# Side-chain replacements in a minibinder against an anti-sigma factor antagonist

The target was an anti-sigma factor antagonist from unclassified Candidatus Riflebacteria, or possibly one domain of that protein.

Target sequence: MGATMEVKSQLKDKVNVIQIIGDLDSNSAPAAEAEMAKHIVAGCCIVLDFSGLHYISSAGLRVLLMIGKQLKTVGGRWAFCGLSEETADIMEMTGFSGFFTMYPDLKTALSNLSAKQA

Starting binder sequence: QTELEKKYDIIFDFYFDILNEIGPGDDKLFKEMKKLKKGYKKNPKFAKLLKKAGIKILRKFLGDDPIQ

This is the structural model for those sequences.
């Protein structure tokens, strides 16, 4: 019963906060995608909190792209927060940072996303 | 550098996986990315060129506007 990746979700200020803990790779990607997708509905507002993320592979990046596509389709809003320097580098090098809003921490993400919901 | 090369391996694997999923209809982007992978140590503007090519691929999934 070892957990190499865990997804925690909670609702804060009408924002669904989804924290990814551990490694997001080919083994964990399907479960992570399935859990994230539960929250993708019209008018949804999501923060992906990466503060517990240790590693992301190409399969993990693909999950983020597919979730982003789903959010675009339903008109949902989302942002990332808590990226490590290494993960932030990958986001910049891929060009993801031009398509996904990134905040330094959860508090800042919630402040910005809650204000825009009005 | 070994750590930088690991990051590029992740990034190239990601883009080729996506390009294979789109299918052969976008041969131009596929060829561009193959060229970048083959010659990345020889091109001093590699990082900029890779990012430009990657953005073209990301736009096919996400459109031109960022997700708000």
């Amino acid at each position: 019963m070892g957990a190499t990746m865990e997804v925690k979700s909670q609702l804060k200020d009408k924002v669904n906060v989804i924290q990814i803990i551990g490694d997001l790779d080919s083994n964990s990607a399907p479960a992570a995608e399935a859990e994230m997708a539960k929250h993708i509905v019209a008018g949804c507002c999501i923060v992906l909190d990466f503060s517990g993320l240790h590693y992301i592979s190409s399969a993990g990046l693909r999950v983020l792209l597919m979730i982003g596509k789903q959010l675009k389709t339903v008109g949902g809003r989302w942002a990332f927060c808590g990226l490590s320097e290494e993960t932030a580098d990958i986001m910049e090098m891929t060009g993801f940072s031009g398509f996904f809003t990134m905040y330094p921490d959860l508090k800042t993400a919630l402040s910005n996303l809650s204000a825009k919901q009005a | 550098q070994t750590e930088l090369e690991k990051k590029y391996d992740i990034i190239f694997d990601f883009y080729f996986d996506i390009l294979n999923e789109i299918g052969p209809g976008d041969d131009k982007l596929f060829k561009e990315m193959k060229k970048l992978k083959k010659g990345y140590k020889k091109n001093p503007k590699f990082a900029k060129l890779l990012k430009k090519a990657g953005i073209k691929i990301l736009r096919k999934f996400l459109g031109d506007d960022p997700i708000q």

All structures and binding outcomes described here were predicted by computation, and none was measured in an assay.

(1) The first step, Ile10Asp in the binder's first helix, made predicted binding much weaker than in the starting design. Isoleucine had rested against target Tyr55 and Ser57, whereas aspartate offered only a hydrogen bond to Tyr55. A short, charged side chain is costly to remove from water, and that bond probably could not repay the loss of nonpolar packing. The starting design remained the incumbent.

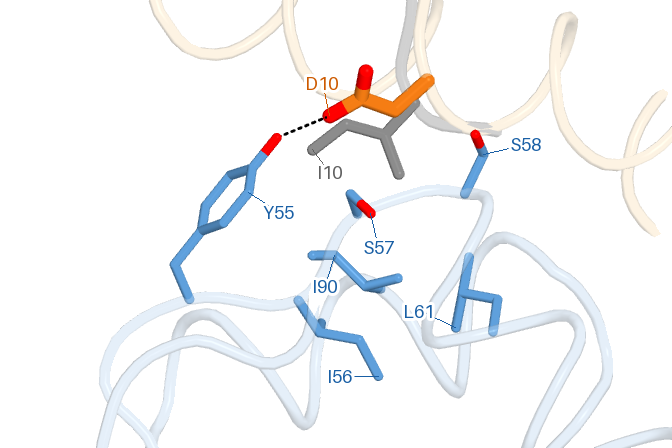
Ile10Asp near target Tyr55 and Ser57, with the old side chain in gray, the new one in orange and target residues in blue. Here and below, any dashes link polar atoms that lie close in one sampled model; the discussion ignores those that don't recur across predictions.

(2) With Tyr15Met, Gly25Asp and Gly63Asp introduced together, the modelled interface improved. In the first helix, Met15 still lay against target Thr94, although it gave up the tyrosine's hydrogen bond to that residue's backbone. Loop position 25 made no lasting target contact in either form. In the third helix, Gly63 had only grazed target Phe99, but Asp63 formed a salt bridge with target Lys72. Binder Asp17 also paired with target Arg62, and binder Ile11 and Phe14 extended their packing. No replacement could be credited individually, and all three passed into the new incumbent.

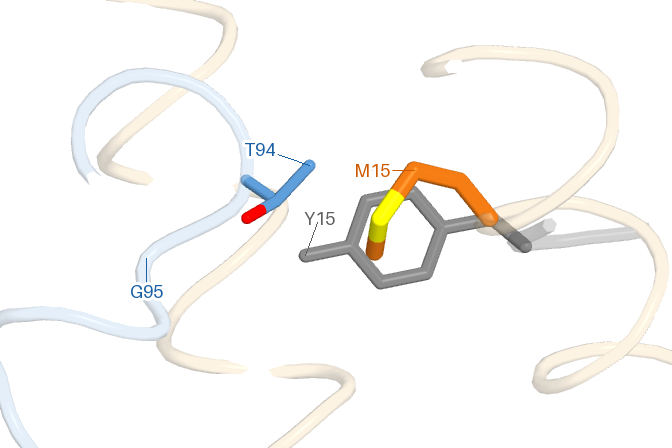
Tyr15Met beside target Thr94 and Gly95.

(3) Leu58Pro was strongly disfavored by the calculation. From the binder's third helix, the leucine had reached into a nonpolar patch formed by target Leu65, Gly95, Phe96 and Phe99. The variant could not be placed reliably on the target, so its contacts were unknown. Proline lacks both leucine's reach and the backbone hydrogen that a helix needs, and it may have disturbed the helix as well as vacating the patch. The incumbent was kept.

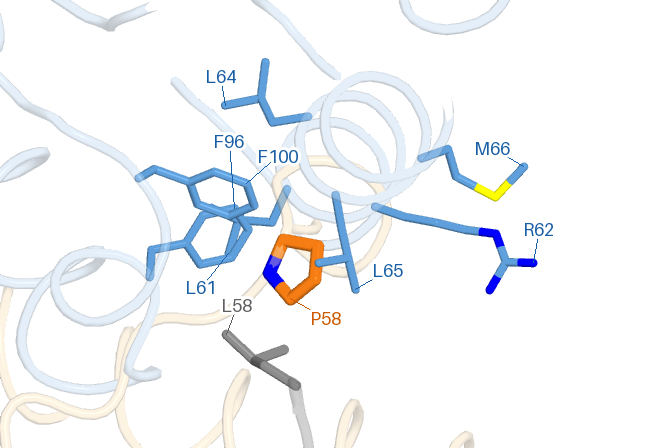
Leu58Pro near target Leu65, Phe96 and Phe100, with the variant superimposed on the earlier design's pose.

(4) Leu62Glu, one turn further along the same helix, was predicted to diminish binding sharply. Leucine had nestled among target Leu65, Lys69, Phe99 and Phe100. Glutamate kept only Phe99 from that group and formed a salt bridge with target Lys72. The new charge pair was apparently poor compensation for uncovering a largely hydrophobic surface, and the replacement was dropped.

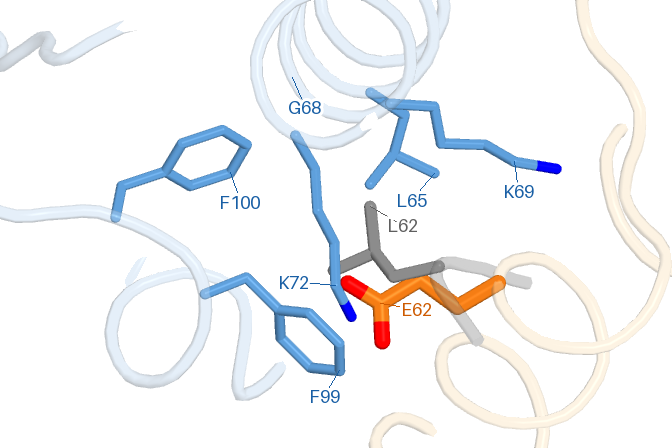
Leu62Glu among target Leu65, Lys69, Lys72, Phe99 and Phe100.

(5) The modelled interface deteriorated greatly under the combination of Lys7Arg, Phe14Met and Lys51Gln. Arg7, in the first helix, preserved the salt bridge to target Asp89 and touched more of the surrounding surface. Further along that helix, Phe14 had spanned target Ser58, Leu61, Arg62, Leu65, Thr94 and Phe96, of which methionine reached only Leu61 and Phe96. In the third helix, Gln51 exchanged a salt bridge with target Glu92 for a hydrogen bond to its backbone. The lost aromatic packing was a plausible cause, though this step could not separate the three replacements. None was retained.

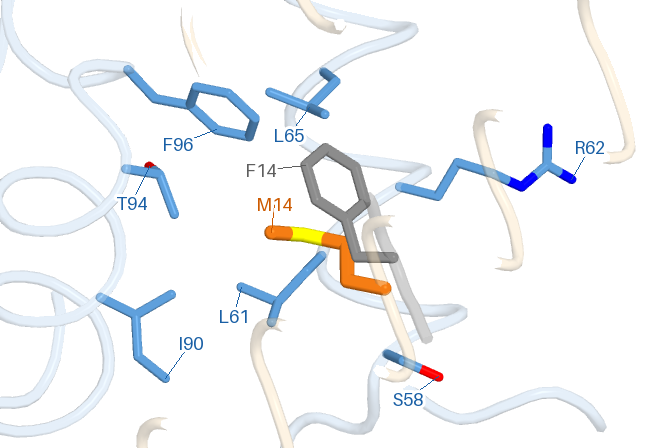
Phe14Met facing target Leu61, Arg62, Leu65, Thr94 and Phe96.

(6) Leu62Asp was expected to reduce affinity severely. Like glutamate, aspartate paired with target Lys72, but it retained none of the leucine's packing, not even against target Phe99. The neighboring binder Asp63 meanwhile lost its own bridge to Lys72, so one charge pair merely displaced another. The two acidic variants together suggested that position 62 needed nonpolar bulk more than a partner for the lysine, and leucine stayed.

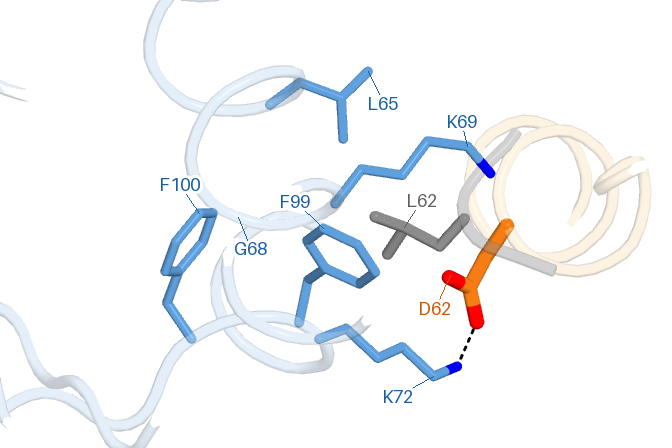
Leu62Asp near target Leu65, Lys72, Phe99 and Phe100.

(7) Predicted binding was weaker when Glu3Tyr, Glu21Gln and Arg59Tyr were combined. Near the binder's amino terminus, Tyr3 came to lie against target Glu86, where glutamate had made no persistent contact. In the third helix, Tyr59 leaned on target Phe99, as arginine had. Gln21, in the first helix, lost the salt bridge to target Arg62 and scarcely reached it. Removing that charge pair may have outweighed the added contact, but its effect was not isolated. The incumbent stood.

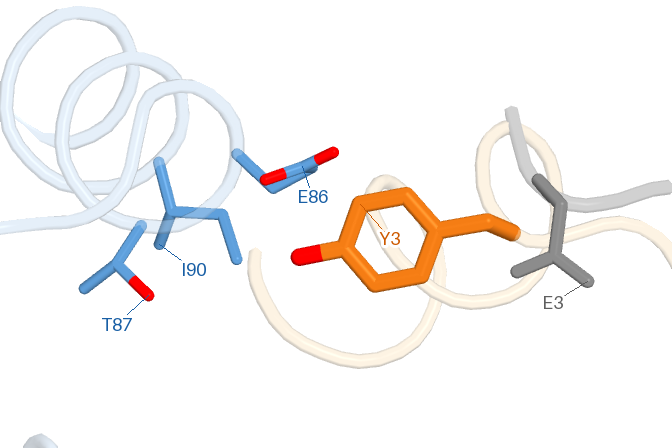
Glu3Tyr near target Glu86, Thr87 and Ile90.

(8) Lys7Leu, Asp17Asn and Ile18Tyr, all in the first helix, were together heavily disfavored by the calculation. In the incumbent, Lys7 had paired with target Asp89 and touched Ile90, Asp17 had paired with target Arg62, and Ile18 had rested on target Leu65. The variant removed both charges and put a larger, partly polar ring in place of the isoleucine. With no dependable model of the complex, charge loss could not be distinguished from crowding. The set was discarded.

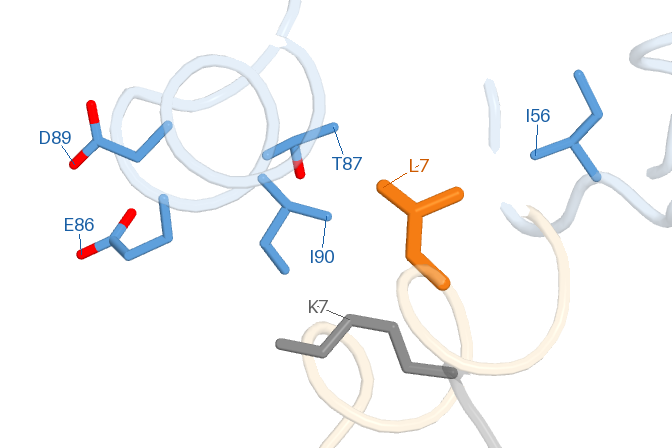
Lys7Leu near target Glu86, Asp89 and Ile90.

(9) Asp17Ser left predicted binding essentially unchanged. The aspartate's packing and salt bridge with target Arg62 gave way to a hydrogen bond from serine to the same residue. A small polar group therefore seemed sufficient here, perhaps because binder Glu21 was still available to balance the arginine's charge. Without a gain, the incumbent kept Asp17.

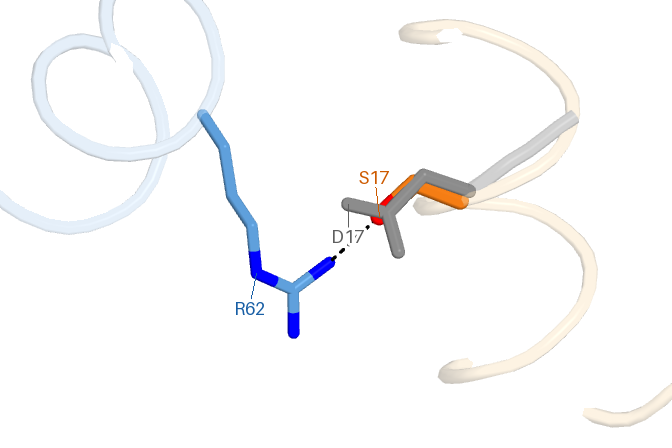
Asp17Ser beside target Arg62.

(10) The calculation neither favored nor disfavored Lys51His. Lysine had lain along target Glu92 and formed a salt bridge with it. Histidine instead hydrogen-bonded to that residue's backbone, while binder Ile55 gained contact with target Gly95. The salt bridge appeared replaceable, as charge pairs open to water often are. Lys51 was retained.

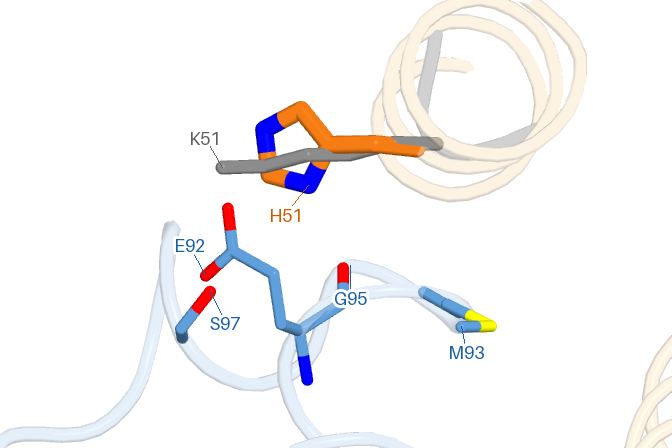
Lys51His near target Glu92, Met93, Gly95 and Ser97.

(11) Ile22Val, which trimmed one carbon from a side chain in the first helix, was predicted to boost binding. Neither isoleucine nor valine made sustained contact with the target, although binder Ile18, a turn away, now touched target Arg62. A subtle adjustment within the binder may have seated the helix better, but the contacts did not establish the cause. This variant became the incumbent.

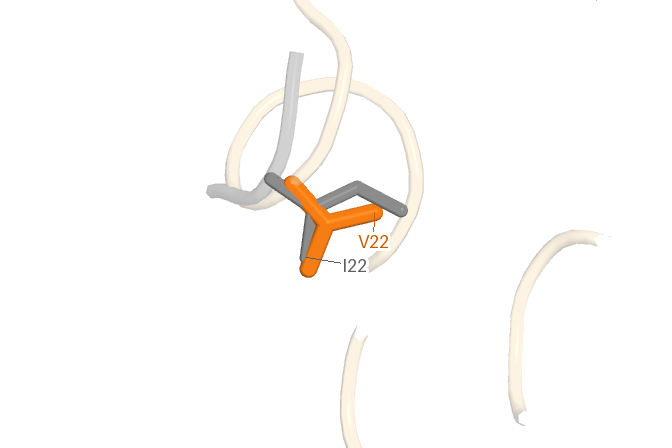
Ile22Val, with no target residue close enough to be drawn.

(12) Ile10Arg, Phe46Leu and Asp64Gly together made predicted binding far weaker. Arg10 abandoned target Tyr55 and Ser57 for a salt bridge with target Glu86. In the third helix, Leu46 lost the phenylalanine's contact with target Met93, while loop position 64 had no stable target partner before or after. The binder also shifted on the target, and its Phe14 came away from target Arg62 and Leu65. The new salt bridge thus coincided with a loss of central packing, though this step alone could not identify the replacement responsible. None was carried forward.

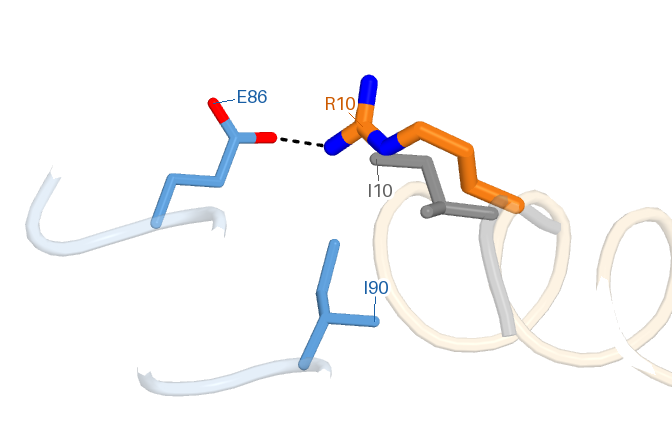
Ile10Arg near target Glu86 and Ile90, with the old binder superimposed on the new pose.

(13) Phe14Met, now made alone, was expected to reduce affinity greatly. Methionine reached target Leu61, Leu65 and Phe96 but lost Ser58, Arg62 and Thr94, and binder Ile10 came away from target Tyr55 and Ser57. Hydrophobicity alone was evidently insufficient: a slender, flexible chain seemed unable to fill the space occupied by a broad, rigid ring. This replacement could by itself have accounted for the outcome of step 5. Phe14 was kept.

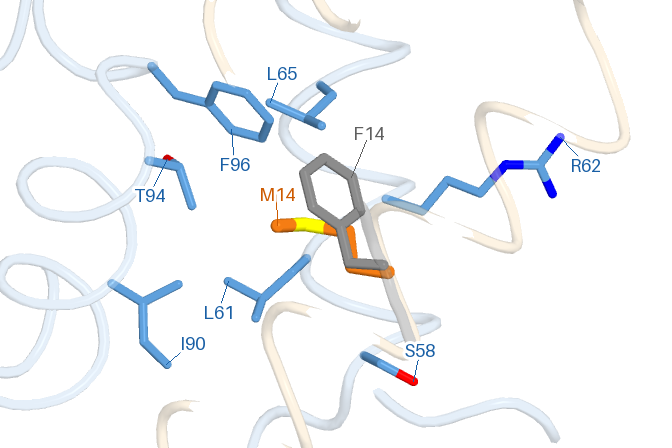
Phe14Met among target Ser58, Leu61, Arg62, Leu65, Thr94 and Phe96.

(14) With Gln68Asn, the modelled interface was about as good as before. Neither amide, at the binder's carboxyl terminus, engaged the target consistently, so shortening the side chain had little to disturb. The incumbent was unchanged.

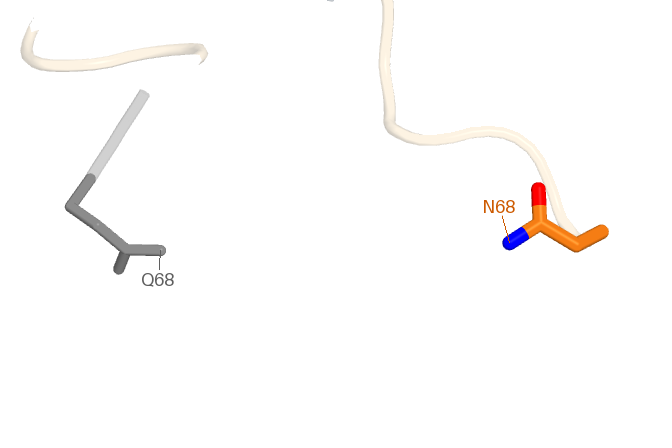
Gln68Asn, with the old binder superimposed on the new pose and no target residue near enough to be drawn.

(15) Asp64Gly on its own had no appreciable effect on predicted binding. The aspartate, in the loop after the third helix, had lacked a regular target partner, whereas glycine made a backbone hydrogen bond to target Lys69. Greater loop flexibility may have offset whatever that bond contributed. The replacement was not adopted.

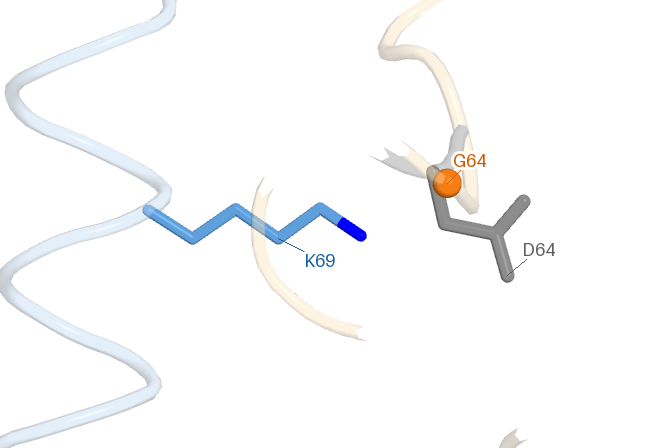
Asp64Gly beside target Lys69.

(16) Phe46Leu alone was likewise neutral in the calculation, and the incumbent was kept. Leucine lost the ring's contact with target Met93, but binder Ala47 and the backbone of binder Lys51 engaged that methionine instead, which may have compensated. Since Phe46Leu and Asp64Gly were each tolerated separately, Ile10Arg was the likeliest cause of the loss in step 12. That reading agreed with step 1, where a charged residue at position 10 had also given up the packing on target Tyr55 and Ser57.

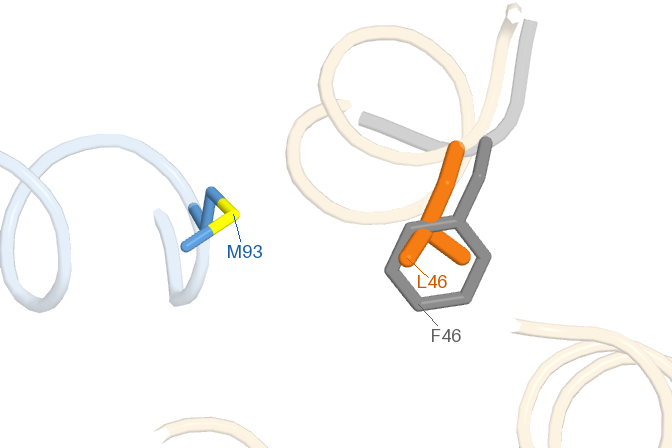
Phe46Leu beside target Met93.

(17) Tyr8Phe, Ile18Phe and Phe61Tyr were jointly predicted to diminish binding substantially. Each kept its predecessor's target partners: Met93 for Phe8, Arg62 and Leu65 for Phe18, and Leu65, Met66 and Lys69 for Tyr61 in the third helix. Elsewhere, binder Asp17 lost its salt bridge to target Arg62, and binder Leu62 its backbone hydrogen bond to target Lys72. The contacts did not clearly explain so large a decline. Crowding at position 18 was possible, since step 8 had also placed a ring there, but it was never tested alone. The set was rejected.

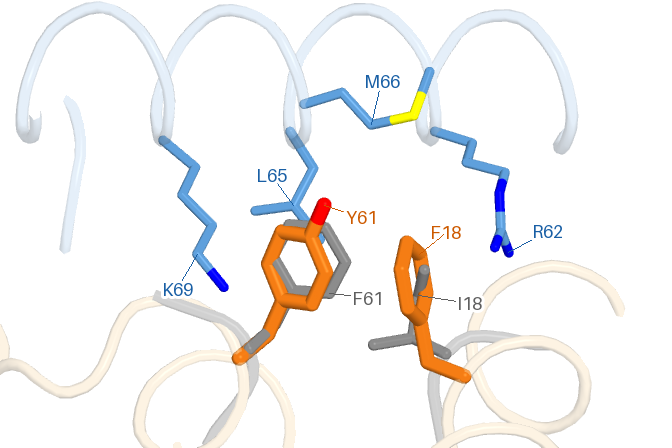
Phe61Tyr and Ile18Phe near target Arg62, Leu65, Met66 and Lys69.

The best design overall was the incumbent from step 11, carrying Tyr15Met, Ile22Val, Gly25Asp and Gly63Asp. Its predicted binding was stronger than that of the starting design, and its interface was modelled with confidence.

Final binder sequence: QTELEKKYDIIFDFMFDILNEVGPDDDKLFKEMKKLKKGYKKNPKFAKLLKKAGIKILRKFLDDDPIQ

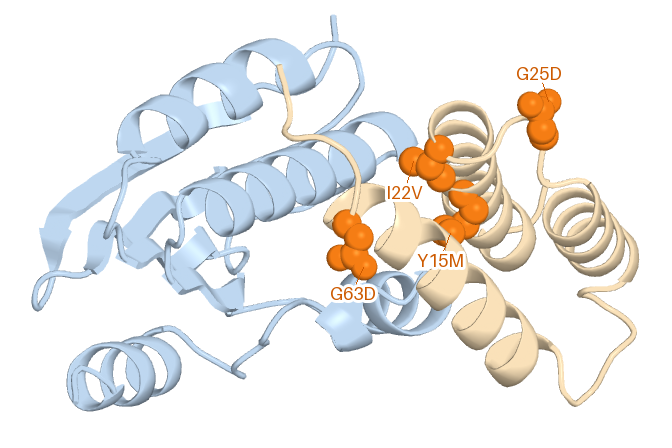
The whole final complex, with the target in pale blue, the binder in pale orange and the side chains that differ from the start as orange spheres.

Against this target, the predictions favored close nonpolar packing from the binder's first and third helices. The best-supported requirements were a broad aromatic ring at position 14, facing target Leu61, Leu65 and Phe96; a branched hydrophobic residue at position 10, against target Tyr55 and Ser57; and leucines at positions 58 and 62, covering the surface from target Leu65 to Phe99. Binder Ile11, Met15, Ile18, Ile55 and Phe61 extended this surface, although their individual contributions were not established. The smaller valine was favored at position 22, away from direct contact.

Around this core, the preferred design matched the target's charges, with binder Lys7 and Lys51 facing target Asp89 and Glu92, and binder Asp17 and Glu21 facing target Arg62. Positions 17 and 51 each tolerated another hydrogen-bonding residue, and positions 46, 64 and 68 also accepted the replacements tried alone. The calculations argued against charge at position 10, acidic residues at 62, methionine at 14, proline at 58 and, more tentatively, aromatic rings at 18. Wherever hydrophobic packing was traded for a new salt bridge, predicted binding was much weaker.